The binder covered a largely helical face of a DUF2007 domain-containing protein from Marinitoga, where exposed hydrophobic side chains were bordered by polar residues and an aromatic loop. All structures and binding outcomes here were computed, not measured.

Target sequence: MWKILKSHINDFEAQMIKQLLESNGINVLLKAPKEIGIGSEFFGNGTIMNLYVNEEDYNVAKQILENREAE

Starting minibinder, 92 residues: SRKRRASDEALGRSIRRLIRESVAEIAGYEVDSPELELAQYQKILQVLDEMAAIPPKFKLLPDVQAGIDRLIAALKAEYGAKAREAQARVNQ

Predicted structure:
Amino acid sequence: MWKILKSHINDFEAQMIKQLLESNGINVLLKAPKEIGIGSEFFGNGTIMNLYVNEEDYNVAKQILENREAE
Amino acid sequence: SRKRRASDEALGRSIRRLIRESVAEIAGYEVDSPELELAQYQKILQVLDEMAAIPPKFKLLPDVQAGIDRLIAALKAEYGAKAREAQARVNQ
């Protein structure tokens, strides 16, 4: 079962977190929130993403991310 | 450690690829006026500034982070020049 790890983050940041977690063997799912109609700006508007991991990986994934992130 | 270095170098390569792809996506959008061309370059510069704030959050090895910083600086210089040239054409 997929569990949300980060919500409403910039697409670029989401891709970086995905690469970090996958390099540690953790499968990641990125999805744009369905209720956000923000793709209508002239050049796009930096799609907002939710980042999910499998429930069994959640605590490990969270620790990996916390060990990397500066305040 | 050698494991941390390999991981950071791989992540750094992925980050640089993502930056180039993000810029290329905007730069590839078809525009049909000098004003829209200027807006396109200004958006790229804005996105580069936004992206520059994110990789430092990941505590990358200094030389890996420096490679990312150099790429962003180079792209900002390129699109800054393009924006100035486009602005001059708009002002004519």

Each round mutated the reference, meaning the best binder up to that point.

## Round 1: K57Y

Binder K57, in helix 2, made a salt bridge with target E13 and a backbone hydrogen bond with target A70. In this binder, K57Y was predicted to impair binding. Tyrosine hydrogen-bonded to E13 and lay against it, but both original interactions disappeared, suggesting that a neutral ring could not replace the charge pair.

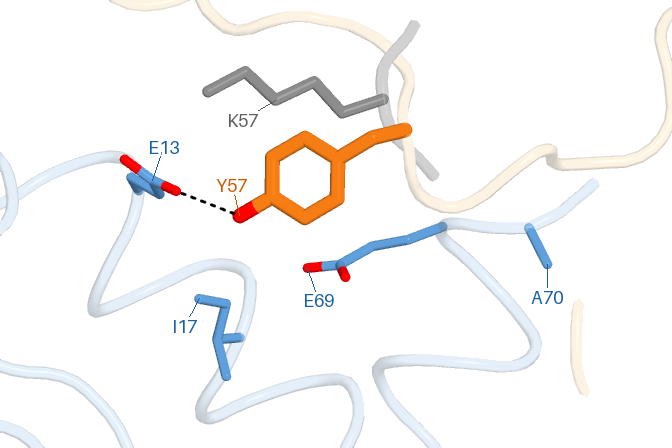
K57Y is shown with the old side chain gray, the new one orange, and target E13, I17, E69 and A70 blue. In every panel, a dashed line is a polar contact in that particular model; the text counts only contacts that most of the models share.

## Round 2: A39R

Binder A39, in helix 2, only grazed target F42 and F43. Predicted binding after A39R was on par with the reference, which was retained. Arginine found no lasting partner, so its charge probably added nothing.

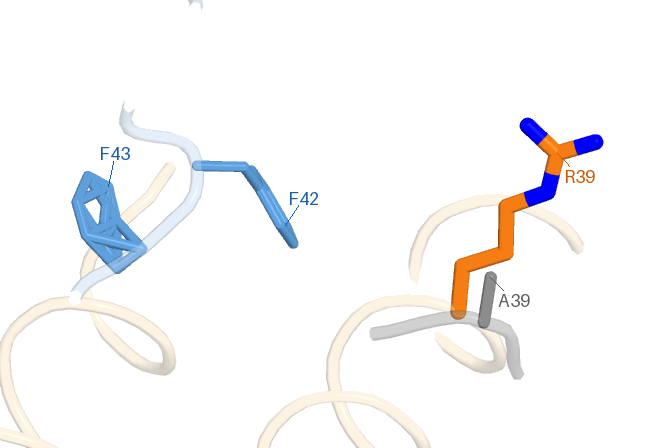
A39R is shown with target F42 and F43.

## Round 3: F58T

Binder F58, ending helix 2, rested on target M16, I17 and L20 and made a backbone hydrogen bond to target R68. As a result of F58T, much predicted affinity was lost. The variant could not be placed reliably; small, polar threonine probably could not cover this hydrophobic patch.

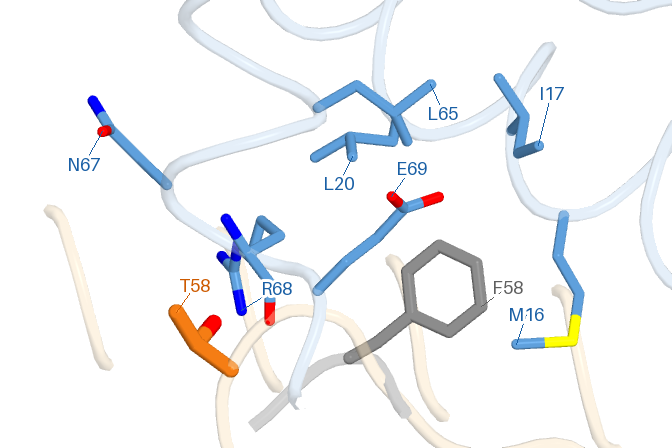
F58T is overlaid on the reference pose near target M16, I17, L20 and R68.

## Round 4: M51L+P55I+K59R

In binder helix 2, M51 touched target F12, and P55 touched target F12 and M16; binder loop residue K59 lay against target R68 and A70. Together, the mutations impaired modelled binding. L51 kept F12, I55 kept only M16, and R59 moved to target E71. Rearranged packing around F12 may have contributed, but no mutation was isolated.

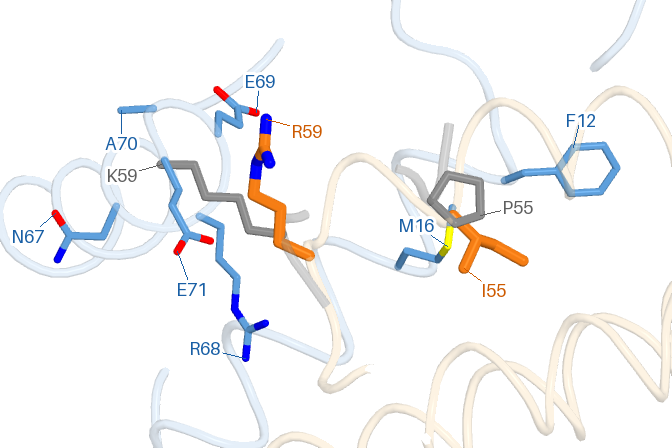
K59R and P55I are shown with target F12, M16 and N67 through E71.

## Round 5: Q40L+K59R+A86V

Binder Q40, in helix 2, touched target F43, and binder K59 touched target R68 and A70; A86, in binder helix 3, had no stable contact. Computed binding afterward roughly matched the reference, and the mutations were dropped. L40 kept F43, R59 met target E69 and A70, and V86 remained uninvolved, apparently an even exchange.

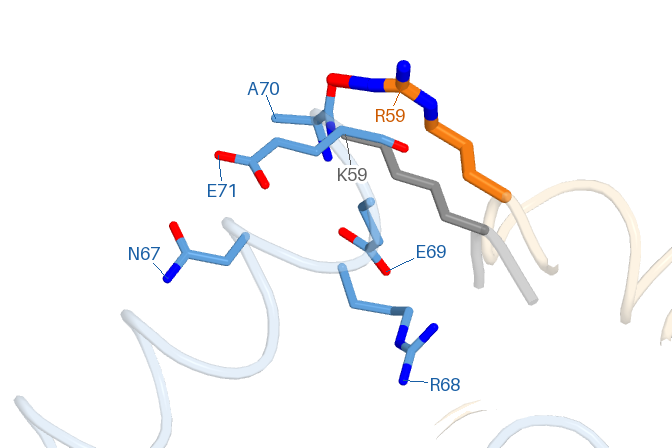
K59R is shown with target N67 through E71.

## Round 6: I15T

Binder I15, in helix 1, sat against target F12 and M16. With I15T, predicted affinity was gained, and this variant became the reference. Threonine, also branched but smaller and more polar, kept both partners, while some packing elsewhere disappeared. The contacts did not explain the gain.

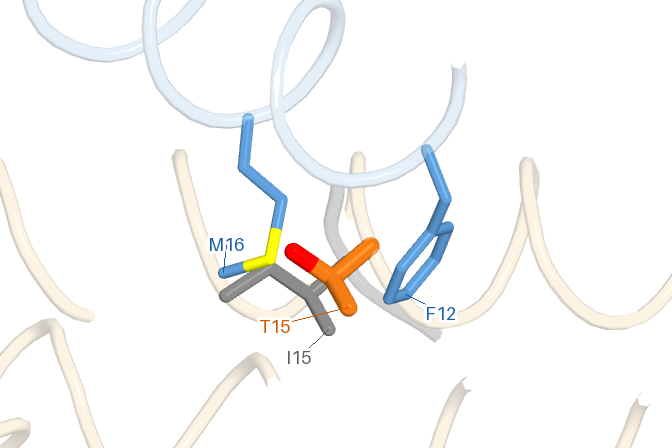
I15T is shown with target F12 and M16.

## Round 7: S7V

Binder S7, in helix 1, brushed target L20, S23 and R68. Introducing S7V greatly impaired predicted binding. Valine made similarly faint contacts, but the binder shifted, separating its T15 from target M16 and its P55 from target F12. A branched, nonpolar side chain may have fitted this partly polar edge poorly.

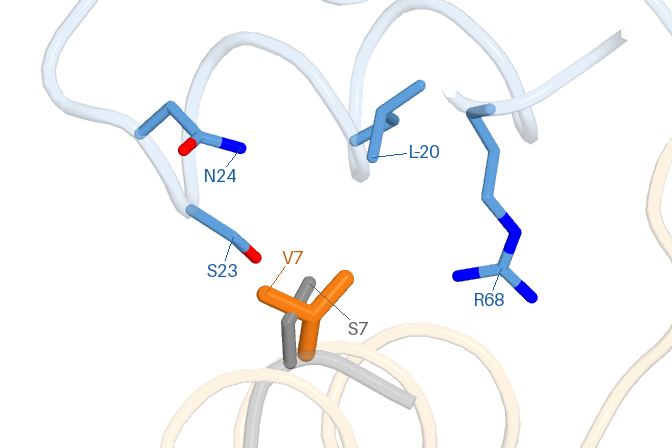
S7V is shown with target L20, S23, N24 and R68.

## Round 8: P55E

Binder P55 lay against target F12 and M16. Modelled binding after P55E was comparable to the reference, so proline stayed. Glutamate kept both contacts, perhaps packing through its methylene groups while leaving its charge exposed.

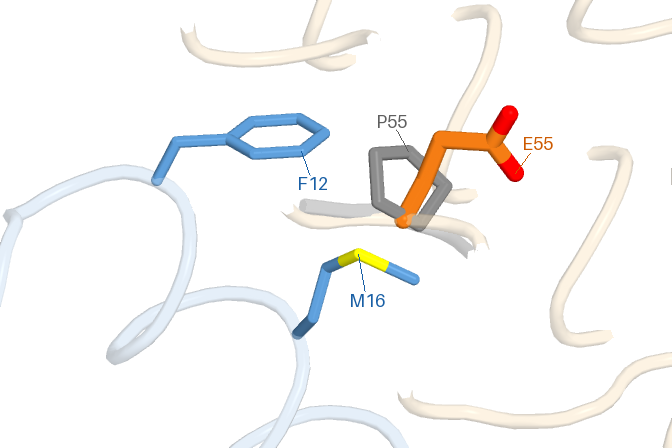
P55E is shown with target F12 and M16.

## Round 9: S14F

Binder S14, in helix 1, touched target Q19. S14F brought a gain in predicted affinity and joined I15T in the reference. Phenylalanine spanned target Q15 and Q19, probably covering more of their side chains than serine could.

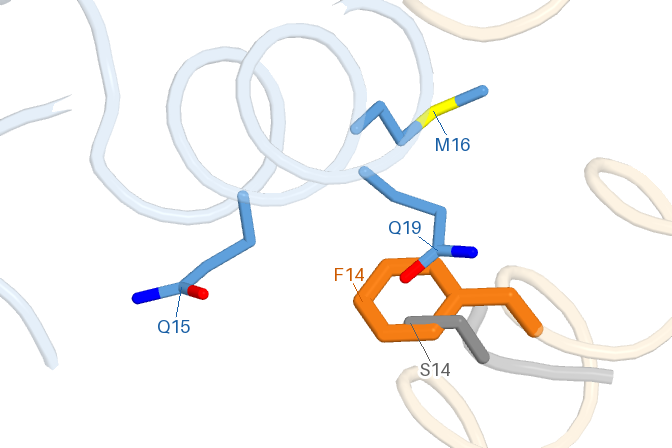
S14F is shown with target Q15, M16 and Q19.

## Round 10: T15I+Q40K+R89E

Binder T15 touched target F12 and M16, while binder Q40 and helix 3 residue R89 lacked persistent contacts. This combination was predicted to impair binding. I15 kept only M16, K40 grazed target F43, E89 stayed unengaged, and binder F58 lost its backbone hydrogen bond to target R68. The result fitted the earlier preference for threonine, although the charge changes could also have mattered.

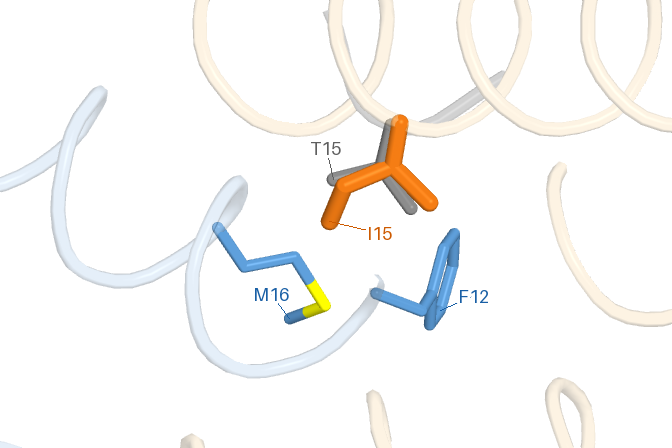
T15I is shown with target F12 and M16.

## Round 11: D8A+F14Y+L60K

In binder helix 1, D8 formed a salt bridge with target R68, and F14 covered target Q15 and Q19; binder loop residue L60 skimmed R68. Predicted binding after these mutations was far worse than the reference. No dependable bound arrangement emerged. Removing an acid and adding a positive charge near R68 was a plausible cause, though F14Y could not be excluded.

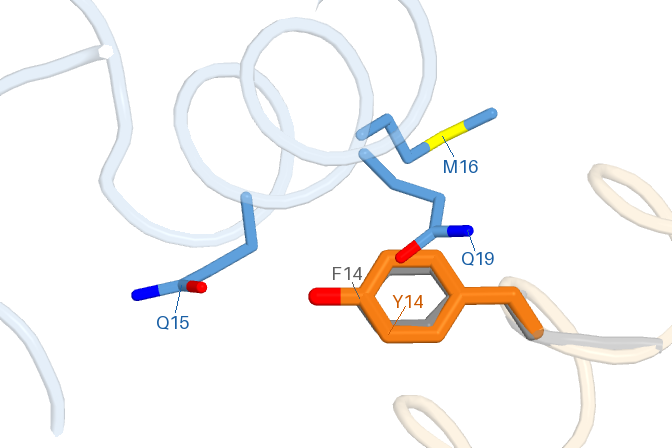
F14Y is overlaid on the reference pose near target Q15, M16 and Q19.

## Round 12: L36F

Binder L36, in helix 2, had no consistent target contact in this reference. With L36F, computed affinity was neither gained nor lost, and leucine stayed. The ring also found no partner, suggesting a peripheral position.

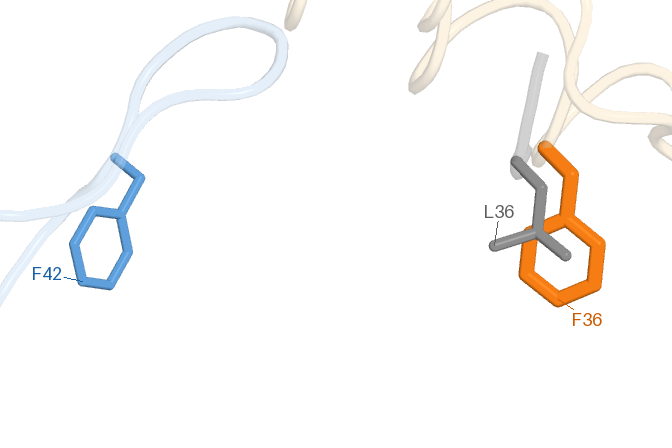
L36F is shown with target F42.

## Round 13: E25R

Binder E25, in helix 1, lacked a stable target partner. E25R had no appreciable effect on predicted binding and was not kept. Arginine only brushed target N45, probably too lightly for the charge reversal to matter.

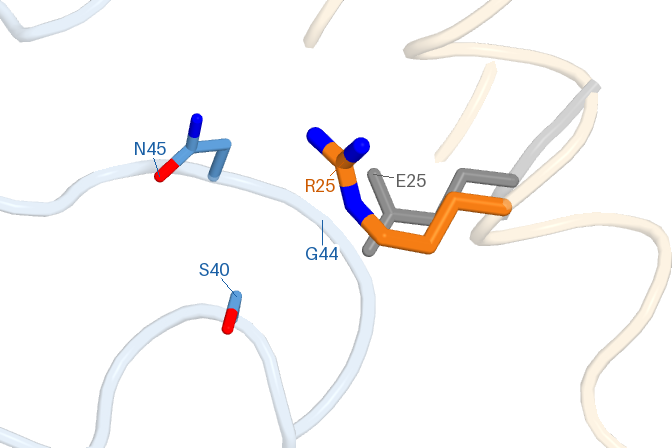
E25R is shown with target S40, G44 and N45.

## Round 14: F14L+Q40E+M51Q

Binder F14 covered target Q15 and Q19, binder Q40 was unengaged, and binder M51 touched target F12. Modelled binding afterward fell far below the reference. L14 and Q51 kept those partners and E40 gained none, but the binder moved, losing the hydrogen bond its S7 had by then formed with target R68. A polar amide against F12 may have been costly, though this round could not separate the mutations.

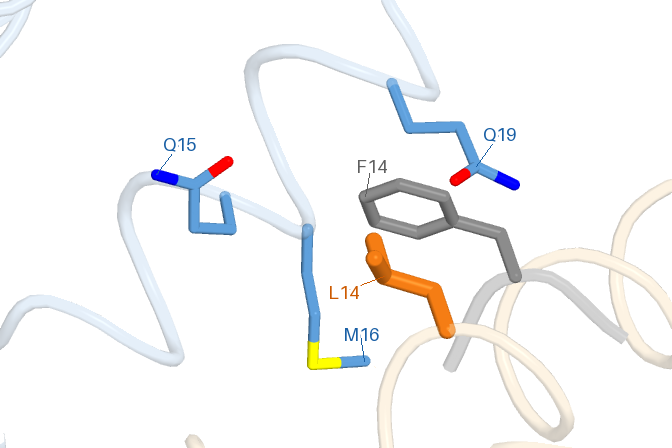
F14L is shown with target Q15, M16 and Q19.

## Round 15: S7E+P55I+K59Y

Binder S7 hydrogen-bonded to target R68, binder P55 touched target F12 and M16, and binder K59 touched target R68 and A70. As a result of these mutations, predicted affinity rose, and all three entered the reference.

E7 formed a salt bridge with R68, hydrogen-bonded to target N24 and lay along target L20. I55 kept proline's partners, Y59 rested on target R68 and E69, and binder K3 and R4 gained polar contacts. Glutamate's reach and charge plausibly suited the edge where valine had fared poorly, but the gain belonged to the combination.

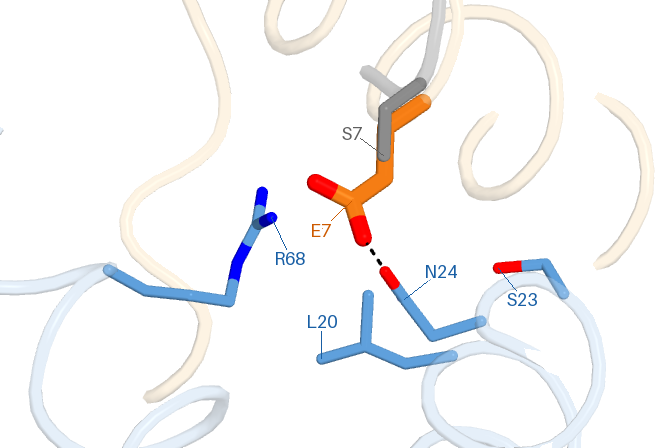
S7E is shown with target L20, S23, N24 and R68.

## Round 16: Y29G

Binder loop residue Y29 leaned on target F42 and F43. Introducing Y29G left predicted binding essentially unchanged, and tyrosine was retained. Glycine made no lasting contact, and binder I26 and K43 also released F43, suggesting that this target loop contributed little.

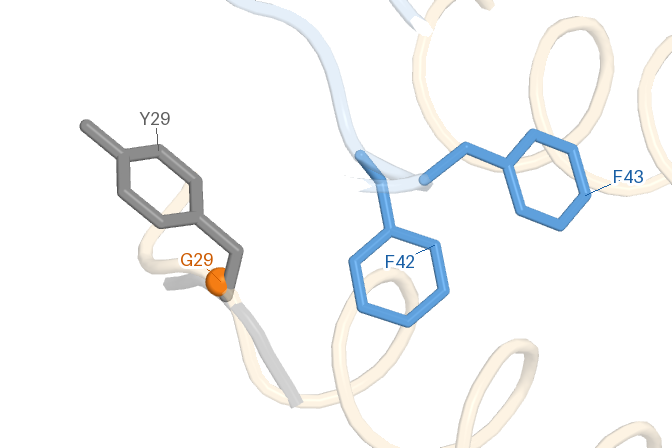
Y29G is shown with target F42 and F43.

## Round 17: F14L

Binder F14 still spanned target Q15 and Q19. Computed binding after F14L alone was level with the reference, which stood. Leucine kept only Q19, so a nonaromatic hydrophobic side chain apparently sufficed. This pointed toward M51Q or Q40E in round 14, although the background differed.

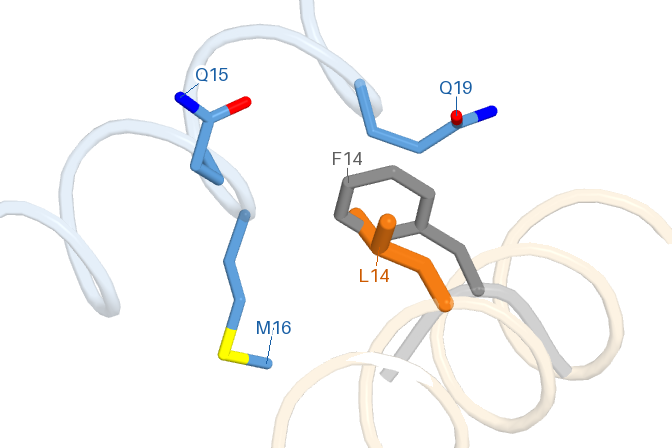
F14L is shown beside target Q15, M16 and Q19.

## The resulting design

The best design came from round 15 and carried S7E+S14F+I15T+P55I+K59Y. Its predicted binding was far better than the starting binder's, and its interface was modelled with confidence.

Final sequence: SRKRRAEDEALGRFTRRLIRESVAEIAGYEVDSPELELAQYQKILQVLDEMAAIIPKFYLLPDVQAGIDRLIAALKAEYGAKAREAQARVNQ

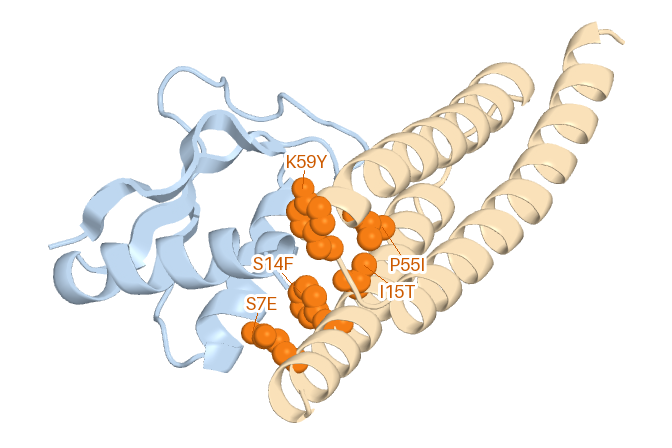
The final complex shows the target in pale blue and the binder in pale orange, with side chains differing from the start as orange spheres.

The predictions favored mostly hydrophobic coverage of target F12, M16 and I17, supplied by binder L11, L18, I19, M51, I54, I55 and notably the large ring of F58. Binder position 15 preferred threonine to isoleucine, position 14 suited phenylalanine or leucine against target Q19, and position 55 tolerated even glutamate. Around this patch, the favored design matched charges, with binder E7 and D8 facing target R68 and binder K57 facing target E13. Mutations near the target loop bearing F42 and F43 made little difference when tested alone.

The predictions argued against a small polar residue at binder position 58, valine at 7 and trading the lysine at 57 for tyrosine. Less certainly, since the evidence came from combinations, they favored keeping binder D8 and M51 and avoiding a positive charge at position 60.